Mutants of a minibinder against a HigB family toxin

The starting design was a helical minibinder of 93 residues, modelled against a bacterial HigB family toxin from a type II toxin-antitoxin system. All structures and outcomes here were predicted, not measured, and experiments might show different effects on binding.

Target sequence: MRIITQKRIKQAIEEHPQWQLGLQLWLEIFKQKDINFESYQQIKQIWEDASGWNVDRIPTRKVTDAAFKGDFDIYIFDIHKNDCRIVTRIQAATNKIFIPKVYSHAEYDKWWKTKVKP

Starting design: QRRLSVEELLEKAEAALGKPVSTSVARRVKRAARRARRRSGGVDEAEELRREADALEDRIRAGEVSPRRAAEDLRLIFLLRIYVFYLVEMANQ

In silico complex, binder last:
């Protein structure tokens, strides 16, 4: 996929060196241009098979955060179990993945409680 | 389907990390690849490599590994998971 942008991941590595290996694994997998990610089930299988870490999908309608506008499902990738989360929007038709946020566990819990409808 | 060589894997890993992989880690990846191929008979290498990566991670989380050894083992786990990804994706082409 075309990642928009890898800079967000690189900044997270600089701020949190302990996440480097998990974030680099994610980049290596999703930077591949020859892989068409067609469904949540395929994305989940690829990520969980390689990493052993979870990914969830939530509908955009459940999210009140203005950074997540649009008609895309939100994919939340676990990095090093629950230590880090990459919160993404995936546009499968154009093979693009957007990275609005990379969160610590504490930041993700706050975002979920304040920006995601029950 | 062309299988990714360990040398190609190491090149990709070094580019992703922005630094060389140590000789020790590179040798351990090569040995793991040989074991996985031997145990699977060349049929399900990815499953054997995933099992090895998971076992190493479990030992680290259980506190069974010194901090210095854990740093090397984490890099090894990273390489094994990348290798699993490429083996699975190349088989699906």
């Amino acid at each position: 996929m075309r990642i928009i942008t890898q800079k967000r991941i690189k900044q997270a590595i600089e701020e949190h060196p302990q996440w480097q290996l998990g974030l680099q694994l994610w980049l290596e997998i999703f930077k591949q241009k020859d892989i068409n990610f067609e469904s949540y089930q395929q994305i989940k299988q690829i990520w969980e098979d390689a990493s052993g870490w979870n990914v969830d999908r939530i509908p955009t309608r459940k999210v009140t955060d203005a950074a997540f506008k649009g008609d895309f499902d939100i994919y939340i990738f676990d990095i090093h179990k629950n230590d880090c989360r990459i919160v993404t929007r995936i546009q499968a038709a154009t093979n693009k993945i957007f990275i609005p946020k990379v969160y610590s566990h504490a930041e993700y819990d706050k975002w979920w409680k304040t920006k995601v409808k029950p | 389907q062309r299988r990714l060589s360990v040398e190609e894997l190491l090149e990709k890993a070094e580019a992703a990390l922005g630094k060389p992989v140590s000789t020790s880690v590179a040798r351990r990846v090569k040995r793991a690849a040989r074991r996985a191929r031997r145990r699977s008979g060349g049929v399900d290498e990815a499953e054997e490599l995933r099992r090895e990566a998971d076992a190493l991670e479990d030992r680290i989380r259980a506190g069974e590994v010194s901090p210095r050894r854990a740093a090397e083992d984490l890099r090894l786990i990273f390489l094994l998971r990348i290798y699993v990804f490429y083996l699975v994706e190349m088989a699906n082409q």

The binder sat on the target mainly through helix 4. Its Phe78 lay against target Leu21, Gln24 and Leu25, Ile82 against Leu25 and Glu28, Phe85 among Ile29, Gln32, Ile35 and Ile46, and Glu89 against Ile35. Binder Arg81 and Tyr86 added packing and hydrogen bonds, while Ala16 and Arg50 made hydrogen bonds from helices 1 and 3. Binder Arg61 lay near the like charge of target Lys81. This design was the first baseline.

The first mutant, binder Tyr86 to Ile, ranked far lower than the baseline. On helix 4, the tyrosine had rested against target Glu28 and Gln32 and hydrogen-bonded to both. Isoleucine is shorter and has no hydroxyl, which may explain the drop, although the mutant could not be placed reliably on the target.

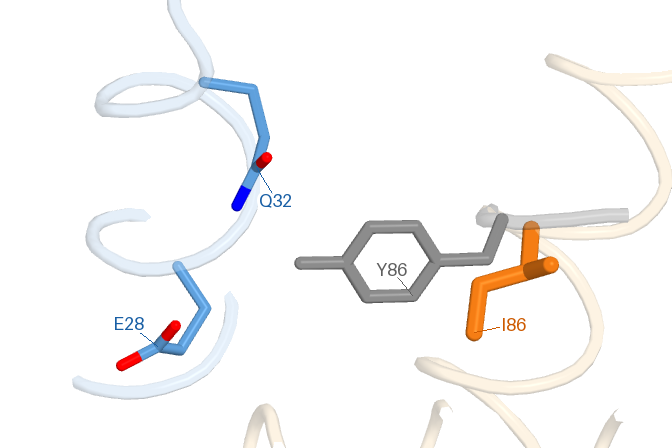
Binder Tyr86 to Ile, with the old side chain in gray, the new one in orange, and target Glu28 and Gln32 in blue. The close-ups each come from a single predicted structure, whose polar contacts are dashed; the text follows the consensus of the predictions, so the two can differ.

Binder Arg50 to Leu, on helix 3, was expected to reduce affinity sharply. The arginine had hydrogen-bonded to the backbone of target Asp49. A leucine side chain cannot do this, so an anchor was probably lost, and no dependable binding mode emerged.

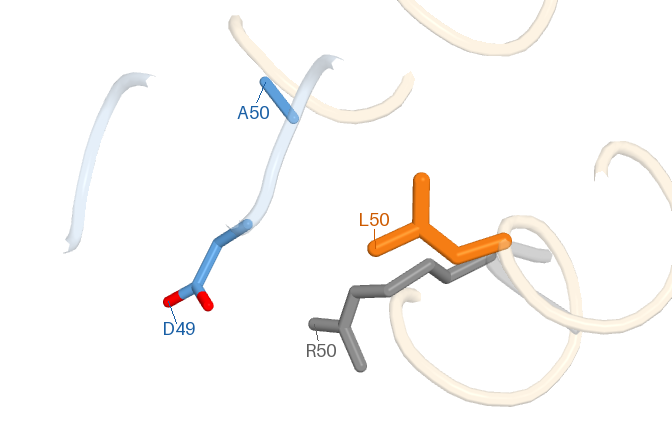
Binder Arg50 to Leu, overlaid on the baseline pose, with target Asp49 and Ala50.

Binder Tyr86 to Leu underperformed badly in silico, and its position on the target was uncertain. Leucine suits a helix better than isoleucine, yet it too failed to stand in for tyrosine. That pointed to the missing ring or hydroxyl beside target Glu28 and Gln32 as the shared problem.

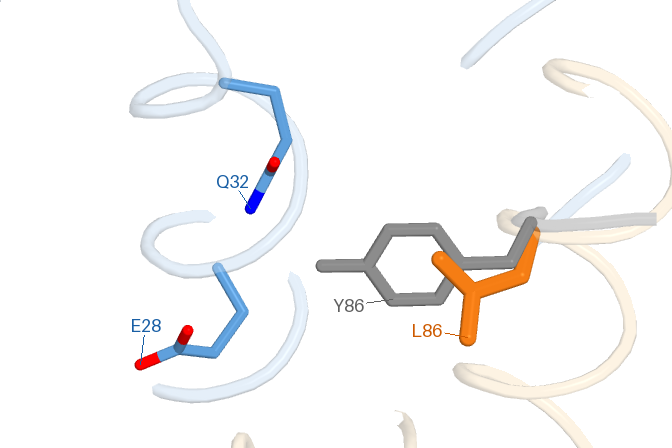
Binder Tyr86 to Leu beside target Glu28 and Gln32.

With binder Arg81 to Thr, the modelled interface deteriorated severely. The arginine had reached from helix 4 along target Leu25 and Ser51 and hydrogen-bonded to the backbone of Ala50 and Ser51. Threonine was probably too short to span that distance, and the complex was left poorly defined.

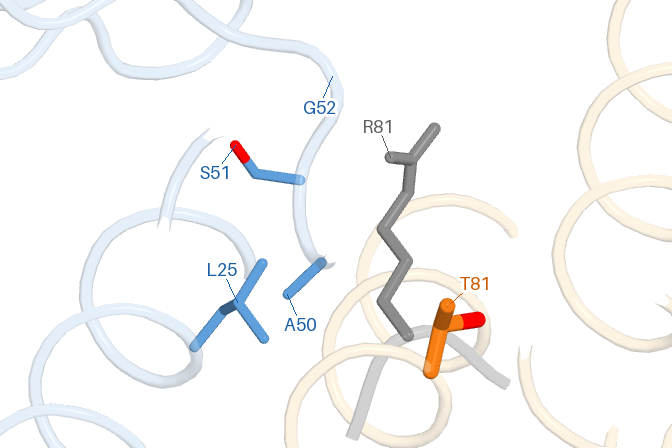
Binder Arg81 to Thr, overlaid on the baseline pose, with target Leu25, Ala50, Ser51 and Gly52.

Binder Ala16 to Leu, on helix 1, ranked lower. The alanine had used its backbone to hydrogen-bond to target Gln24, which leucine could in principle also do. The extra bulk may have crowded this close approach, but there was no trustworthy placement in which to check.

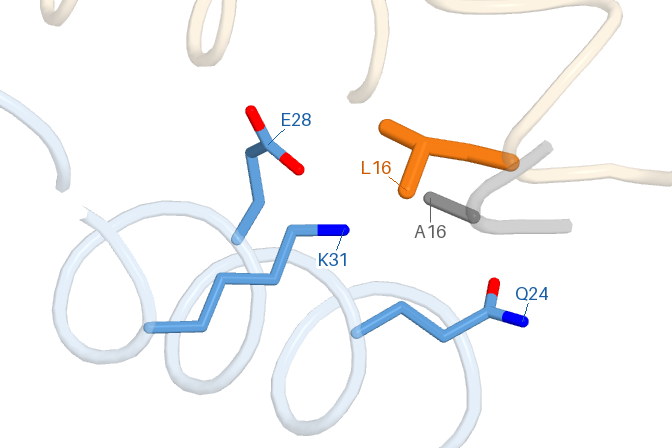
Binder Ala16 to Leu near target Gln24, Glu28 and Lys31.

Binder Arg81 to Gly underperformed by a wide margin in silico and gave no settled complex. Glycine leaves nothing to reach target Leu25 or the backbone of Ala50 and Ser51, and its flexibility may also have loosened helix 4.

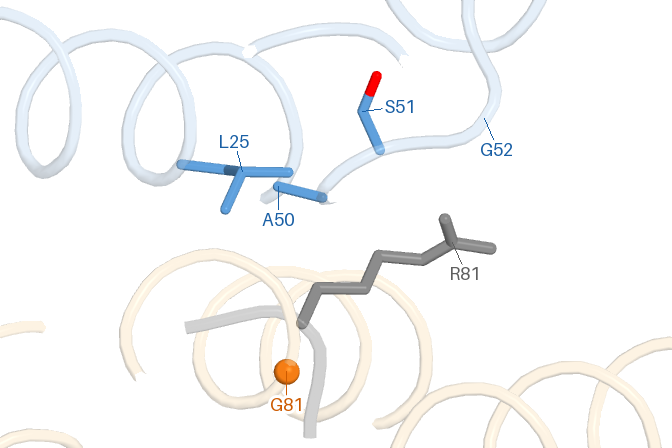
Binder Arg81 to Gly, superimposed on the baseline pose, with target Leu25, Ala50, Ser51 and Gly52.

A large reduction in affinity was predicted for binder Arg81 to Glu, whose orientation on the target was unresolved. Backbone carbonyls accept hydrogen bonds, which arginine readily donates. A carboxylate cannot donate them and would probably be unwelcome beside the carbonyls of target Ala50 and Ser51.

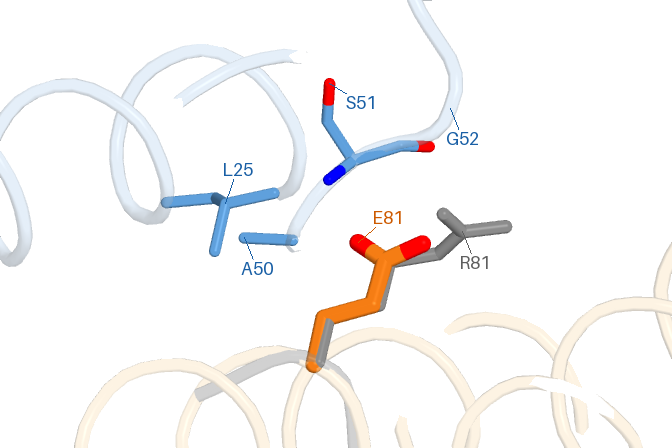
Binder Arg81 to Glu, overlaid on the baseline pose, with target Leu25, Ala50, Ser51 and Gly52.

Binder Arg81 to Ala ranked far lower, again without a reliable placement. Because alanine is uncharged and favors helices, this suggested that losing arginine's reach and hydrogen bonds was damaging in itself, apart from any helix weakening or charge reversal.

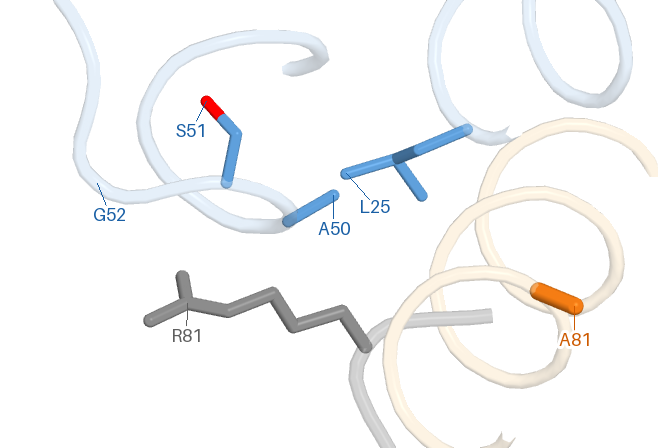
Binder Arg81 to Ala, superimposed on the baseline pose, with target Leu25, Ala50, Ser51 and Gly52.

Binder Arg27 to Lys ranked about level with the baseline. Neither side chain at this helix 2 position held a lasting contact with the target, and the charge was conserved. Binder Arg61 no longer sat close to target Lys81, with no evident benefit. The starting design remained the baseline.

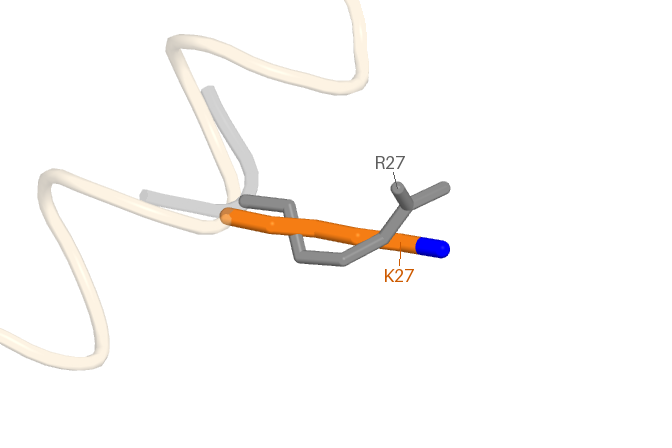
Binder Arg27 to Lys, with no target residue near enough to draw.

Binder Glu89 to Tyr greatly outperformed the baseline in silico. On helix 4, the glutamate had only leaned against target Ile35. The tyrosine instead lay against target Ile46 and Asp49, hydrogen-bonding to Asp49 and the backbone of Gln45, while binder Met90 gained contact with target Gln32. A ring tipped with a hydroxyl seemed to suit this partly nonpolar, partly acidic patch, and removing a negative charge near Asp49 may also have helped. This mutant became the baseline.

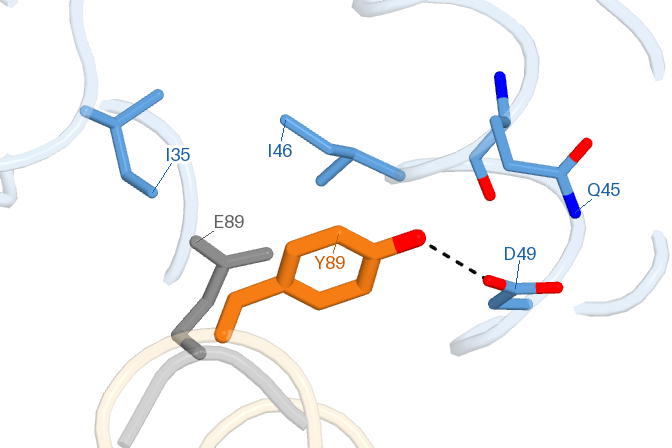
Binder Glu89 to Tyr among target Ile35, Gln45, Ile46 and Asp49.

With binder Ile82 to Leu, the modelled interface improved. Isoleucine had touched target Leu25 and Glu28, whereas leucine touched only Leu25 in this model. Elsewhere, binder Ala16 met target Glu28 and binder Val84 met target Ala50. Binder Tyr86 lost its hydrogen bond to target Glu28, and the like-charge approach of binder Arg61 to target Lys81 disappeared. Leucine branches farther from the backbone and may have let helix 4 seat more comfortably. The mutation was carried forward with Tyr89.

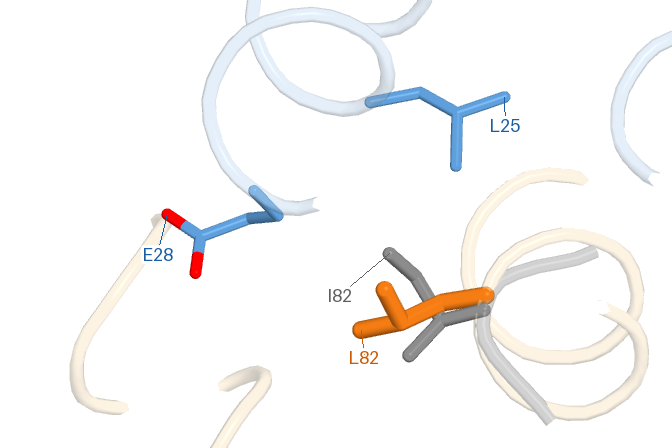
Binder Ile82 to Leu beside target Leu25 and Glu28.

Binder Asp54 to Asn, on helix 3, was expected to enhance affinity. The aspartate had only grazed target Ser51, and the asparagine just brushed Gly52. Binder Glu57 gained packing against target Lys81, while binder Val84 lost its contact with target Ala50. A neutral amide may be easier to accommodate at this edge, but such faint contacts did not clearly explain the gain. Asn54 joined the baseline.

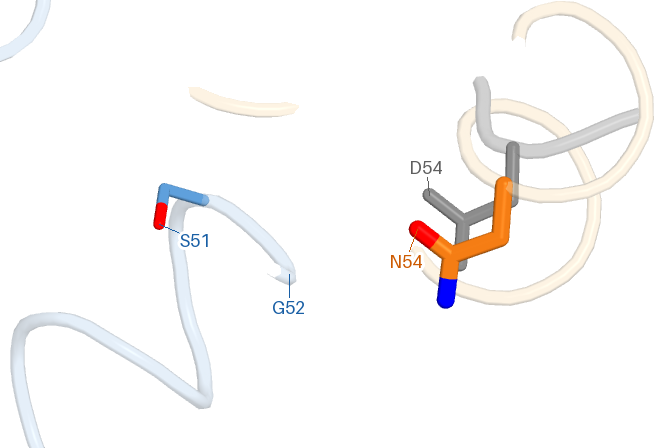
Binder Asp54 to Asn near target Ser51 and Gly52.

Binder Glu57 to Phe, also on helix 3, ranked far lower. In the baseline, the glutamate lay against target Trp53 and Lys81, with a hydrogen bond to the former and a salt bridge to the latter. Phenylalanine can supply neither polar interaction, a likely reason that no convincing complex was obtained.

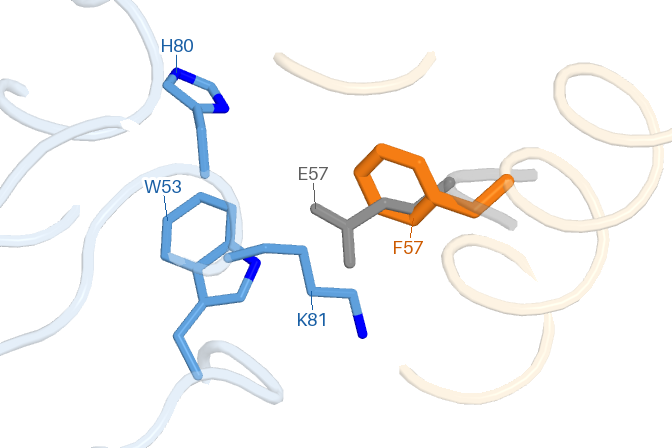
Binder Glu57 to Phe, overlaid on the baseline pose, with target Trp53, His80 and Lys81.

Binder Ala16 to Lys underperformed in silico. Alanine had nestled against target Gln24 and Glu28, whereas lysine kept only Glu28 and brought its positive charge near target Lys31. Binder Leu17 and Glu57 lost their packing against target Gln24 and Lys81, respectively, and binder Tyr86 lost its hydrogen bond to target Gln32. Repulsion may have contributed, but since neutral leucine had also ranked lower here, limited room was the simpler common explanation.

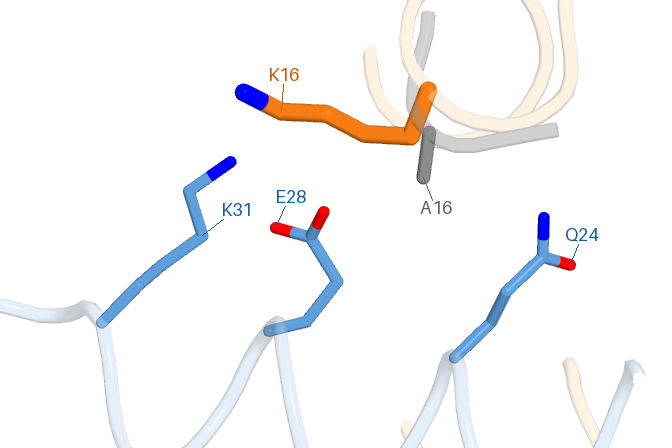
Binder Ala16 to Lys near target Gln24, Glu28 and Lys31.

Binder Arg61 to Glu left predicted affinity essentially unchanged. In the current baseline, this helix 3 arginine hydrogen-bonded to the backbone of target His80, rested against Lys81 and formed a salt bridge with Asp83. Glutamate kept only the Lys81 packing. The lost bonds may have been worth little, or attraction to the lysine may have offset them. The mutation was not kept.

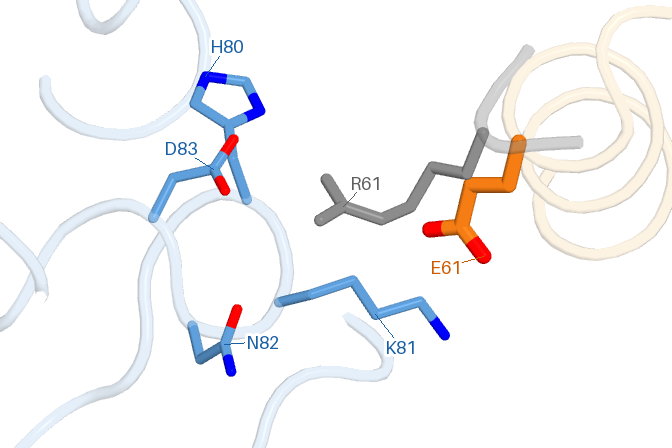
Binder Arg61 to Glu beside target His80, Lys81, Asn82 and Asp83.

Binder Asn92 to His ranked about the same as the baseline. Neither residue engaged the target consistently from this loop near the binder's C-terminus, which fitted the neutral result. Asn92 stayed.

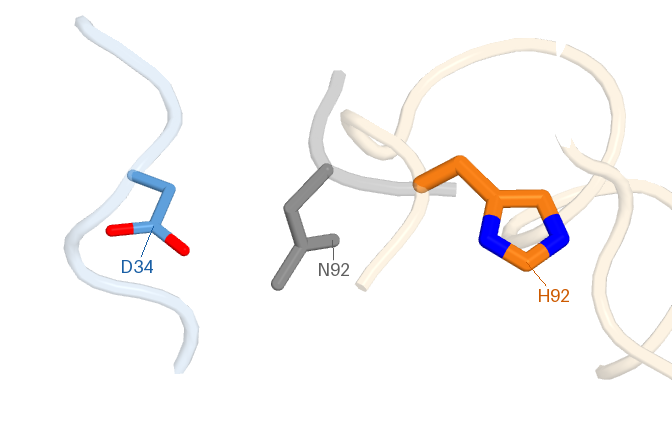
Binder Asn92 to His, shown with target Asp34.

With binder Arg81 to Phe, the modelled interface deteriorated greatly, leaving no credible binding mode. The baseline arginine lay against target Leu25, Ala50, Ser51 and Trp53 and hydrogen-bonded to the Ser51 backbone. A large ring did not replace it, suggesting that the site needed a long, flexible hydrogen-bond donor and that bulk alone was insufficient.

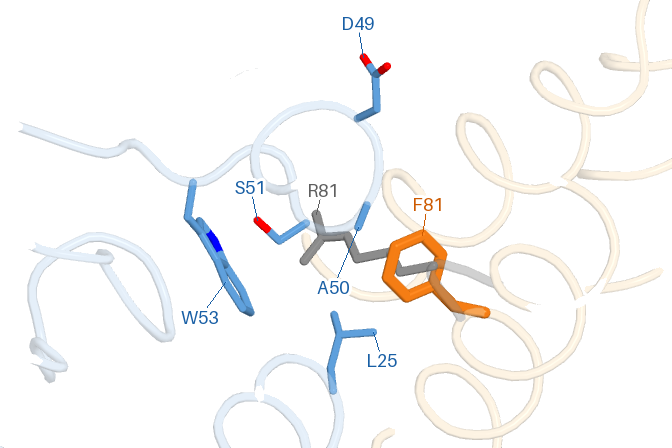
Binder Arg81 to Phe, overlaid on the baseline pose, with target Leu25, Asp49, Ala50, Ser51 and Trp53.

The best design overall combined binder Glu89 to Tyr, Ile82 to Leu and Asp54 to Asn. It ranked far higher than the start, and its interface was predicted with confidence.

Final design: QRRLSVEELLEKAEAALGKPVSTSVARRVKRAARRARRRSGGVDEAEELRREANALEDRIRAGEVSPRRAAEDLRLIFLLRLYVFYLVYMANQ

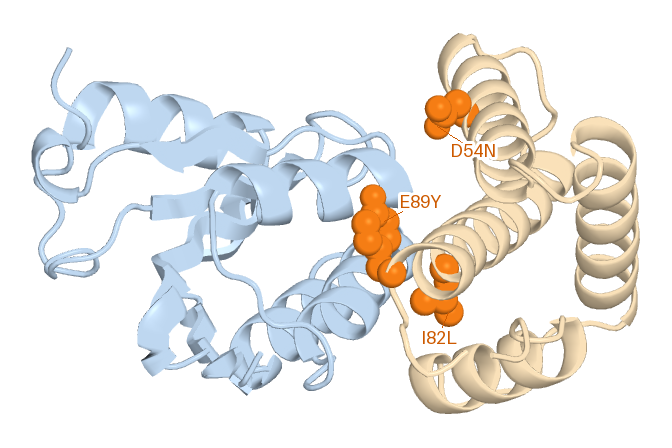
The whole final complex, with the target in pale blue, the binder in pale orange and the side chains that differ from the start as orange spheres.

Against this target, the predictions favored a helix with a nonpolar face flanked by hydrogen-bonding side chains. Binder Phe78, Leu82 and Phe85 covered the target surface formed by Leu21, Leu25, Ile29, Ile35 and Ile46, with leucine preferred to isoleucine at position 82 and the phenylalanines untested. Around that face, the models favored binder Arg81 reaching the target Ser51 backbone, Tyr86 bonding to target Gln32, and Tyr89 spanning target Ile46 and Asp49. On binder helix 3, they favored Arg50 beside target Asp49, a neutral Asn54, and an acidic Glu57 against target Trp53 and Lys81. On helix 1, they favored the small Ala16.

The changes to avoid, by these predictions, were enlarging binder position 16, putting aliphatic residues at 86, using the nonpolar replacements tried at 50 and 57, leaving glutamate at 89, and giving up arginine at 81. Binder positions 27, 61 and 92 each tolerated the substitution tried, without predicted gain.